Client: This site on the DUF1488 family protein from Methylocystis heyeri sets a hydrophobic patch beside mixed acidic and basic side chains. How can an antibody suit both?

The target: MAGTLGAPGFRAFLVEIGPHAVGVVTQEDDGFRFCAFKNRFRALEDQLFDDPDAARSAALELHCSAGRELSALTSLATG

The starting Fv: VH: QVQLVQSGAEVKKPGASVKVSCKASGYTNTSSRIHWVRQAPGQGLEYMGWINRNSGNTNYAQKFQGRVTMTRDTSISTVYMEVRRLRSDDTAVYYCATRDGGNFVWGQGTLVTVSS VL: DIVMTQSPSSLSASVGDRVTITCRASQNIIQLLHWYQHEPGKAPKLLIYAADNLQGGVTSRFSGSGSGTDFTLTISTLQPEDFATYYCLQKFSGPYTFGGGTKVDIK

A model of the two together, with the target as the first chain:
């Protein structure tokens, strides 16, 4: 388990894409709350997830969606 | 794009209660928490707590435990913050706030004046 | 509640000065520490998020550092628009807590 801090029952989990930490989730009463470490993931800031894997999936989708959008804009510019 | 509109200013006597409303509209994200922050004249920002507007769950700063109650009415997208047993040092501007993407969006503030 | 001890409470400085403001958390908060600039009558403005990340649209004169319990906000070359009150905010666990603030006044 990565990133457990403080007394028993408290949890924080890094959210990583490849080797890069893009944020962290902290366990709260009603879920895991996301804090972004990079500007492009700020759209997820303070969102509550059921578990750390759900947060990672959302971060990954945001990352991949940004890549597709840039490719689409490049195609329109060259077409 | 989210907007928070608060109820108007209040003047109260010591010992009374005040209930401030905060109506949310235009949500574009999934943030469900409404935060309450106050600032007394000449003082710093003071975090009071939050309410989850969907579940009704609350979290209060220790200073306000027992004197503050936050509630919601989901049918009109409104949360309420009530302070009981008011004292003169409760005179402050009270703000609600929520996340919309990467930024906090703040209500316009509600001045509560507690005077004899 | 996590107590944030911010210092100094006020300082006087001249345009061009390097300004350093510190916050200390009562427990380890990893890097979930944010810095805000505030002028009365306006909404607080986020400067630095997660200890050392510059918010988009904020001038690079602002920088943040630290992790765990000790955090620093630095203004490299103070400008006239930087005279304001600065707050740290921990968002590690609820209830979130502000530091007491640092008022930066013109000398």
């Amino acid at each position: 388990m990565a990133g457990t801090l403080g007394a028993p029952g408290f949890r924080a989990f890094l959210v990583e894409i490849g080797p890069h930490a893009v944020g962290v989730v902290t366990q709260e009463d009603d879920g895991f709350r996301f804090c972004a470490f990079k500007n492009r993931f700020r759209a997820l800031e303070d969102q509550l997830f059921d578990d750390p894997d759900a947060a990672r999936s959302a971060a990954l989708e945001l990352h991949c969606s940004a890549g597709r959008e840039l490719s689409a804009l490049t195609s329109l510019a060259t077409g | 794009q989210v907007q928070l509109v608060q109820s108007g200013a209040e003047v109260k006597k010591p010992g009374a209660s005040v209930k401030v409303s905060c109506k949310a509209s235009g949500y574009t994200n999934t943030s469900s928490r409404i935060h309450w922050v106050r600032q007394a004249p000449g003082q710093g920002l003071e975090y009071m707590g939050w309410i989850n507007r969907n579940s009704g769950n609350t979290n209060y700063a220790q200073k306000f435990q027992g004197r503050v109650t936050m509630t919601r009415d989901t049918s009109i997208s409104t949360v309420y913050m009530e302070v009981r047993r008011l004292r003169s040092d409760d005179t402050a501007v009270y703000y609600c706030a929520t996340r919309d993407g990467g930024n906090f969006v703040w209500g316009q503030g509600t001045l509560v004046t507690v005077s004899s | 509640d996590i107590v944030m001890t911010q210092s100094p409470s006020s300082l006087s400085a001249s345009v061009g000065d390097r300004v350093t403001i510190t916050c200390r958390a009562s427990q380890n908060i990893i890097q979930l520490l944010h810095w805000y600039q505030h002028e009365p009558g306006k909404a607080p403005k986020l400067l630095i998020y997660a200890a050392d990340n510059l918010q988009g649209g904020v001038t690079s004169r602002f920088s943040g550092s630290g992790s765990g319990t000790d955090f620093t906000l630095t203004i490299s070359t103070l400008q006239p628009e930087d005279f304001a009150t600065y707050y740290c905010l921990q968002k590690f666990s609820g209830p979130y807590t502000f530091g007491g603030g640092t008022k930066v006044d013109i000398k």

Consultant: Every structure and binding effect here is computed, not measured. Numbering is sequential along each chain. Antibody residues are marked heavy or light; the rest are the target's.

Client: What does light glutamine 31 to tryptophan do, in CDR-L1?

Consultant: Predicted binding is essentially unchanged. The indole keeps the Phe37 contact and reaches Leu14, but light Phe92 loses Thr26. The parent sequence, our best so far, stays.

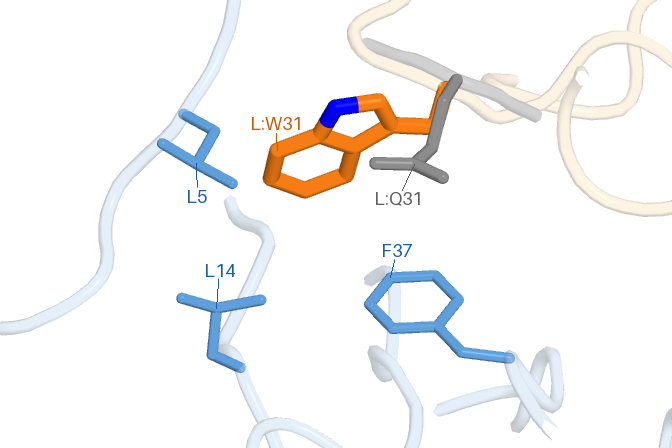
Light glutamine 31 to tryptophan near Leu5, Leu14 and Phe37, with the old side chain gray, the new orange and the target blue. In every panel, a dashed line is a polar contact in that particular model; the discussion ignores those that don't recur across predictions.

Client: And heavy arginine 99 to tyrosine in CDR-H3, with light tyrosine 49 to arginine in the framework?

Consultant: They are predicted to be harmless, but are not kept. Heavy 99 sheds both a like charge near Arg42 and a salt bridge to Asp46. Light 49 trades broad packing and Asn39 hydrogen bonds for a Glu45 salt bridge. Gains and losses may cancel.

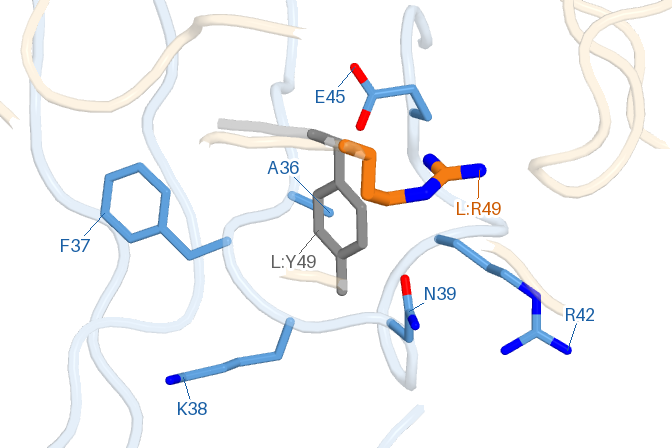
Light tyrosine 49 to arginine near Phe37, Asn39 and Glu45.

Client: Heavy glycine 101 to glutamine in CDR-H3, with light tyrosine 96 to histidine in CDR-L3?

Consultant: This candidate is predicted to bind more weakly. Glutamine only grazes Arg42, much as glycine does, and histidine loses tyrosine's hydrogen bond and packing with Arg33. Neither can be blamed alone.

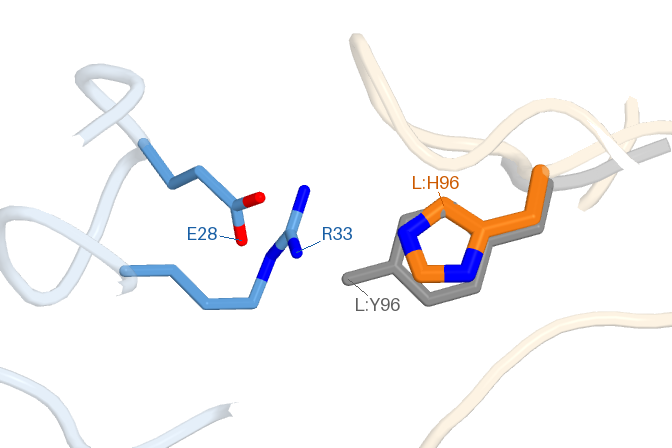
Light tyrosine 96 to histidine beside Glu28 and Arg33.

Client: What about heavy glycine 102 to arginine, in CDR-H3?

Consultant: Predicted binding is sharply reduced. The glycine backbone hydrogen-bonds to Arg42, whereas the variant cannot be placed reliably. A bulky cation probably crowds and repels that arginine.

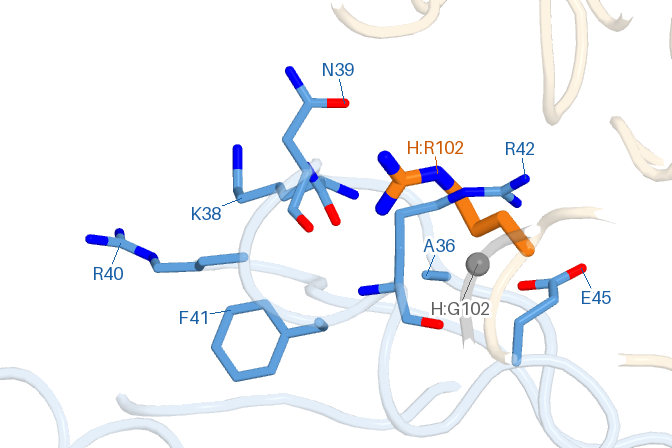
Heavy glycine 102 to arginine, overlaid on the parent pose near Asn39, Arg42 and Glu45.

Client: Light glutamine 31 to tyrosine, tyrosine 49 to leucine and, in CDR-L2, asparagine 53 to phenylalanine?

Consultant: The candidate is far inferior by the score, with no dependable pose. All three original residues lie by Phe37. Losing light Tyr49's ring and hydrogen bonds may matter, but that substitution is not isolated.

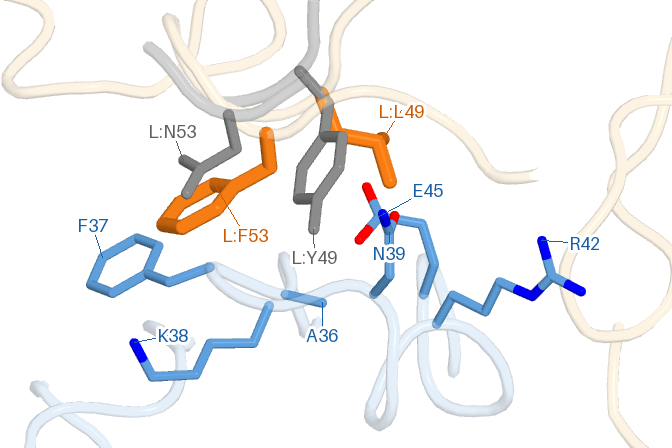
Light tyrosine 49 to leucine and asparagine 53 to phenylalanine near Phe37 and Asn39.

Client: Heavy serine 32 to threonine in CDR-H1, with light asparagine 53 to serine and tyrosine 96 to leucine?

Consultant: Predicted binding is about the same, so the parent sequence stands. Heavy 32 still makes no lasting contact. Light Ser53 gains a hydrogen bond to the Phe37 backbone, while light Leu96 lets go of Arg33.

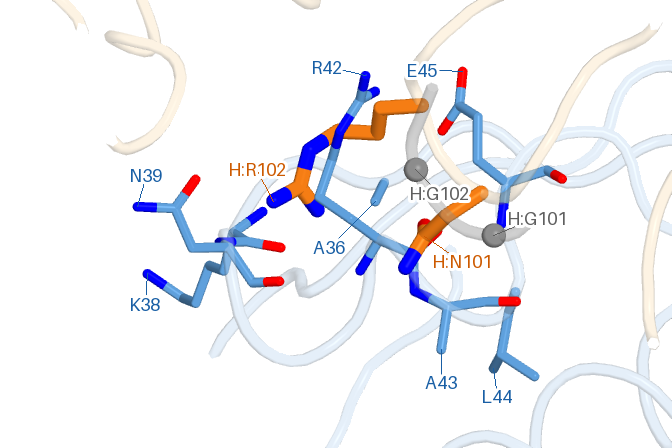
Heavy glycine 102 to arginine and glycine 101 to asparagine, overlaid on the parent pose near Arg42 and Glu45.

Client: Heavy glycine 101 to asparagine and glycine 102 to arginine, with light proline 95 to valine in CDR-L3?

Consultant: These are expected to reduce affinity greatly, and no reliable pose emerges. Light Pro95 has no lasting contact to lose. Heavy Arg102, damaging alone, is the likely cause.

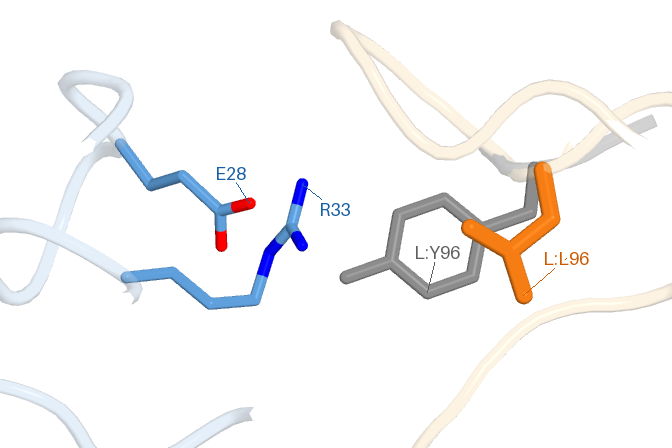
Light tyrosine 96 to leucine beside Glu28 and Arg33.

Client: Light isoleucine 30 to tryptophan and leucine 32 to tyrosine in CDR-L1, plus glycine 56 to glutamine in CDR-L2?

Consultant: They are predicted to be very harmful, leaving the pose uncertain. In the parent sequence, light Ile30 rests on Leu5, light Leu32 on Val24 and Cys35, and light Gly56 skims Asn39. Large aromatics may overfill the hydrophobic patch.

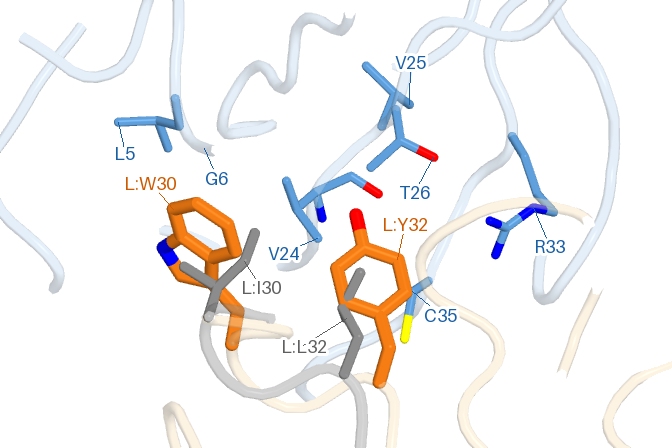
Light isoleucine 30 to tryptophan and leucine 32 to tyrosine near Leu5, Val24 and Cys35.

Client: Heavy asparagine 52 to glycine in CDR-H2, with light leucine 32 to tyrosine and tyrosine 96 to leucine?

Consultant: This candidate is predicted to bind far more weakly and has no trustworthy pose. It removes side chains that hydrogen-bond to Asp30 and Arg33. Light Tyr32 now features in two large setbacks, which suggests crowding without proving it.

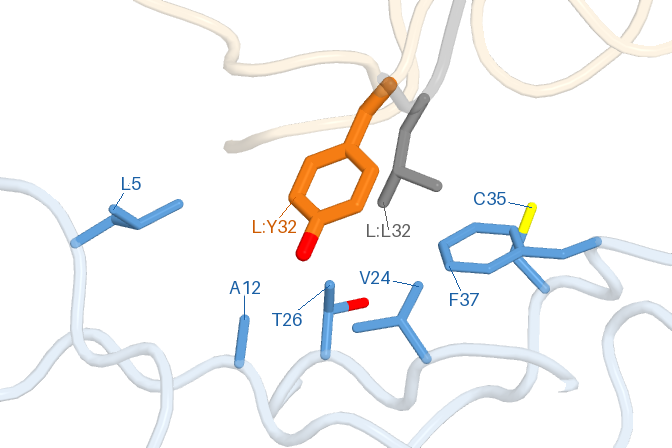
Light leucine 32 to tyrosine, overlaid on the parent pose near Val24 and Cys35.

Client: Heavy serine 32 to proline?

Consultant: It is level by the score and not retained. Proline reaches Leu48 and heavy Ser31 engages Asp46, but the light chain loses packing against Leu5 and Thr26.

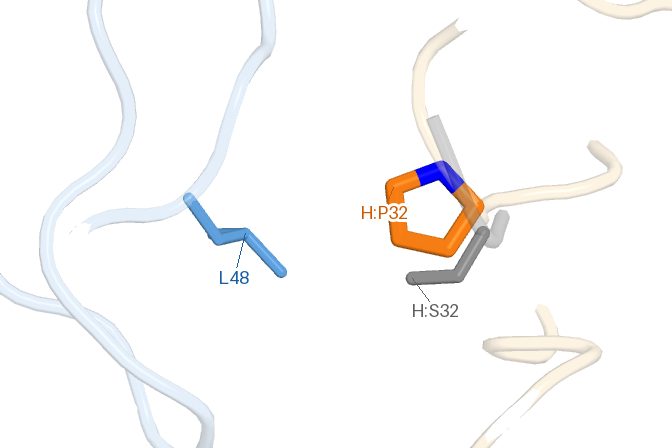
Heavy serine 32 to proline beside Leu48.

Client: Light tyrosine 96 to glutamate?

Consultant: Predicted binding is improved, making this the parent sequence. Glutamate gives up tyrosine's Arg33 contacts and finds no steady partner, while light Lys91 gains packing against Cys35. Longer-range attraction to Arg33 is possible, but the contacts do not clearly explain the gain.

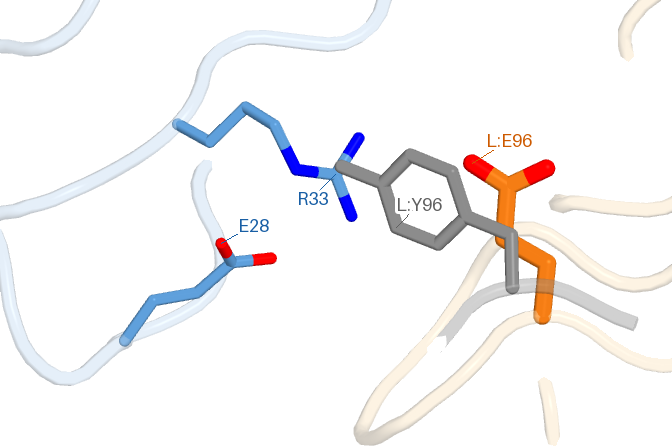
Light tyrosine 96 to glutamate beside Glu28 and Arg33.

Client: Heavy glycine 101 to tyrosine, with light glycine 94 to serine in CDR-L3?

Consultant: The pair is expected to enhance affinity and is carried forward. Where the glycines hardly meet the target, tyrosine lies against Ala43 and serine hydrogen-bonds to Glu28, although heavy Asn52 loses its Asp30 bond. Either substitution could be responsible.

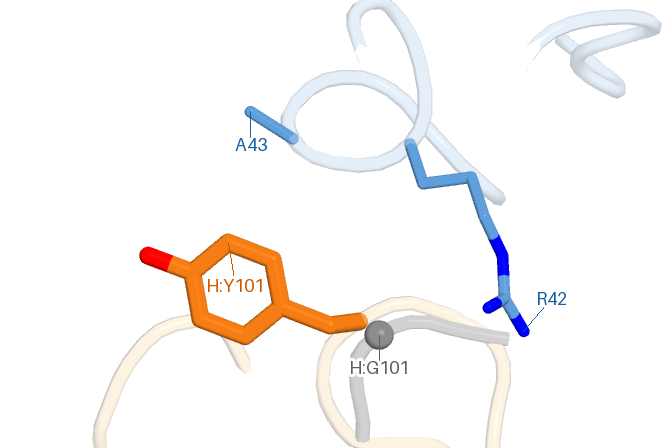
Heavy glycine 101 to tyrosine beside Arg42 and Ala43.

Client: Heavy serine 31 to tyrosine and arginine 33 to asparagine in CDR-H1, plus asparagine 57 to histidine in CDR-H2?

Consultant: Predicted binding is reduced. Heavy 33 loses salt bridges to Glu28 and Asp30, and heavy 31 leaves Asp46. Histidine's new hydrogen bond and packing with Asp30 apparently cannot compensate.

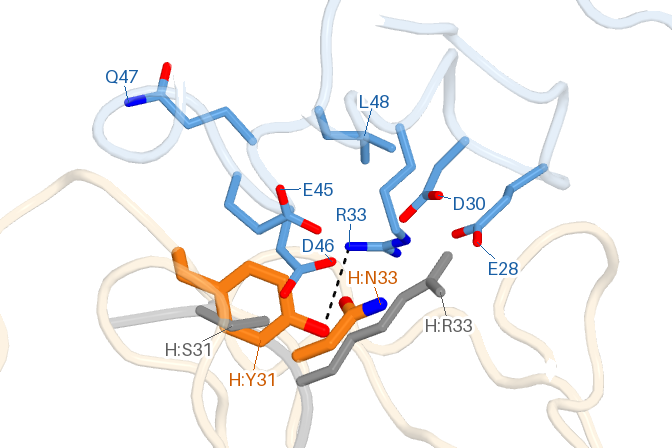
Heavy arginine 33 to asparagine and serine 31 to tyrosine near Glu28, Asp30 and Asp46.

Client: Light serine 94 to tyrosine?

Consultant: That is predicted to be harmful. Packing replaces the hydrogen bond to Glu28, and heavy Arg33 loses its Asp30 salt bridge. A small hydroxyl side chain seems to suit this acidic corner better than a bulky ring.

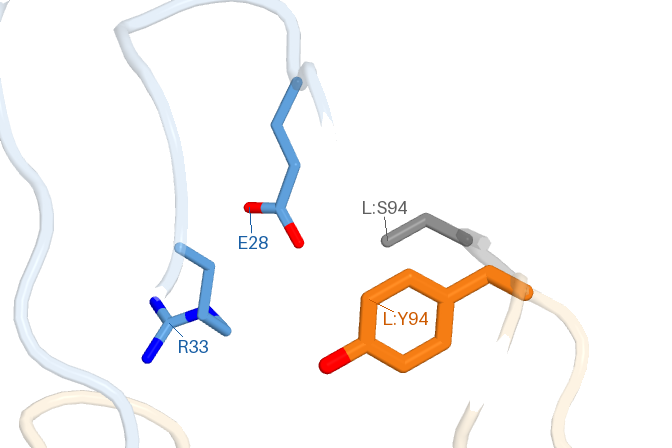
Light serine 94 to tyrosine beside the target's Glu28 and Arg33.

Client: Heavy asparagine 57 to isoleucine and tyrosine 101 to aspartate, with light leucine 32 to valine?

Consultant: This candidate is predicted to bind more tightly and becomes the parent sequence. Isoleucine packs against Asp29 and Asp30, where asparagine only brushes Asp30, and heavy Asn52 regains its hydrogen bond. Aspartate gives up Ala43 and grazes Arg42, perhaps with some charge attraction. Valine keeps Cys35 but loses Val24. The credit cannot be divided.

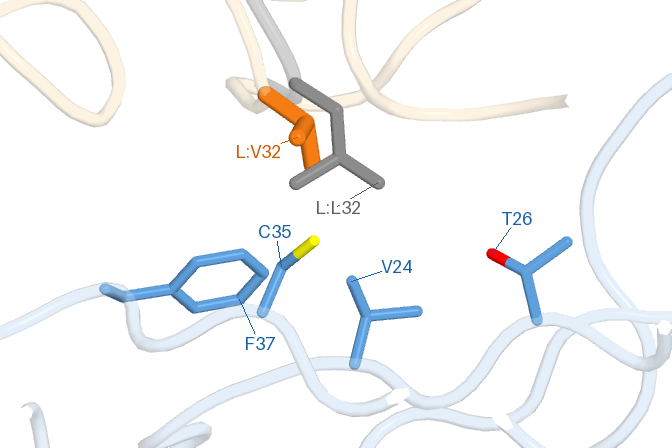
Light leucine 32 to valine near Val24 and Cys35.

Client: Heavy arginine 99 to serine, with light tyrosine 49 to tryptophan?

Consultant: Predicted binding barely changes, so neither is kept. Serine adds a hydrogen bond to Asp46. Tryptophan covers more of Ala36 through Lys38 but forfeits the Asn39 hydrogen bonds, plausibly an even trade.

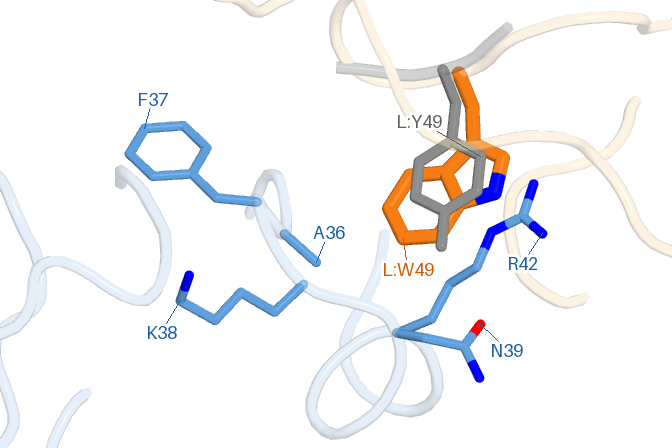
Light tyrosine 49 to tryptophan near Phe37, Asn39 and Arg42.

Client: Which design is best overall?

Consultant: It carries heavy Ile57 and Asp101 with light Val32, Ser94 and Glu96, and is far superior to the start by the score: VH: QVQLVQSGAEVKKPGASVKVSCKASGYTNTSSRIHWVRQAPGQGLEYMGWINRNSGITNYAQKFQGRVTMTRDTSISTVYMEVRRLRSDDTAVYYCATRDDGNFVWGQGTLVTVSS VL: DIVMTQSPSSLSASVGDRVTITCRASQNIIQVLHWYQHEPGKAPKLLIYAADNLQGGVTSRFSGSGSGTDFTLTISTLQPEDFATYYCLQKFSSPETFGGGTKVDIK

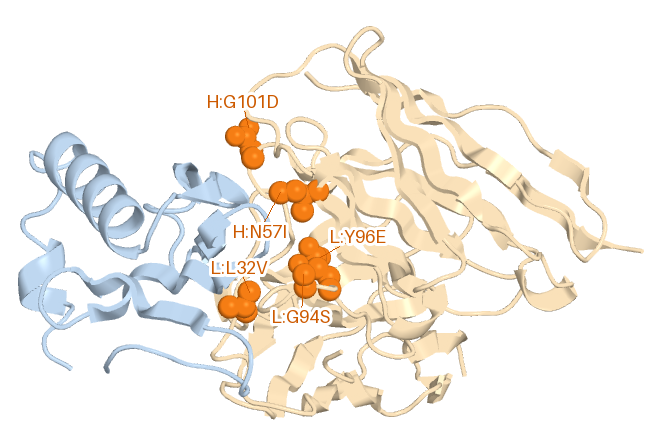
The final complex, target pale blue and antibody pale orange, with side chains that differ from the start as orange spheres.

Client: What does this target want from a binder?

Consultant: Around acidic Glu28 to Asp30, the predictions favor a cation at heavy 33, small hydrogen-bond donors at heavy 52 and light 94, and packing from heavy Ile57. On the hydrophobic patch they favor aliphatic side chains at light 30 and 32. Light Lys91 pairs with Glu45 and Asp46, light Tyr49 bonds to Asn39, and glutamate is preferred to tyrosine at light 96. Light 49 and heavy 99 tolerate some paired substitutions.

Keep glycine at heavy 102 against Arg42. The predictions argue against arginine there and tyrosine at light 94, and, less certainly because other substitutions accompany them, against large aromatics at light 30 and 32 or removing heavy Arg33.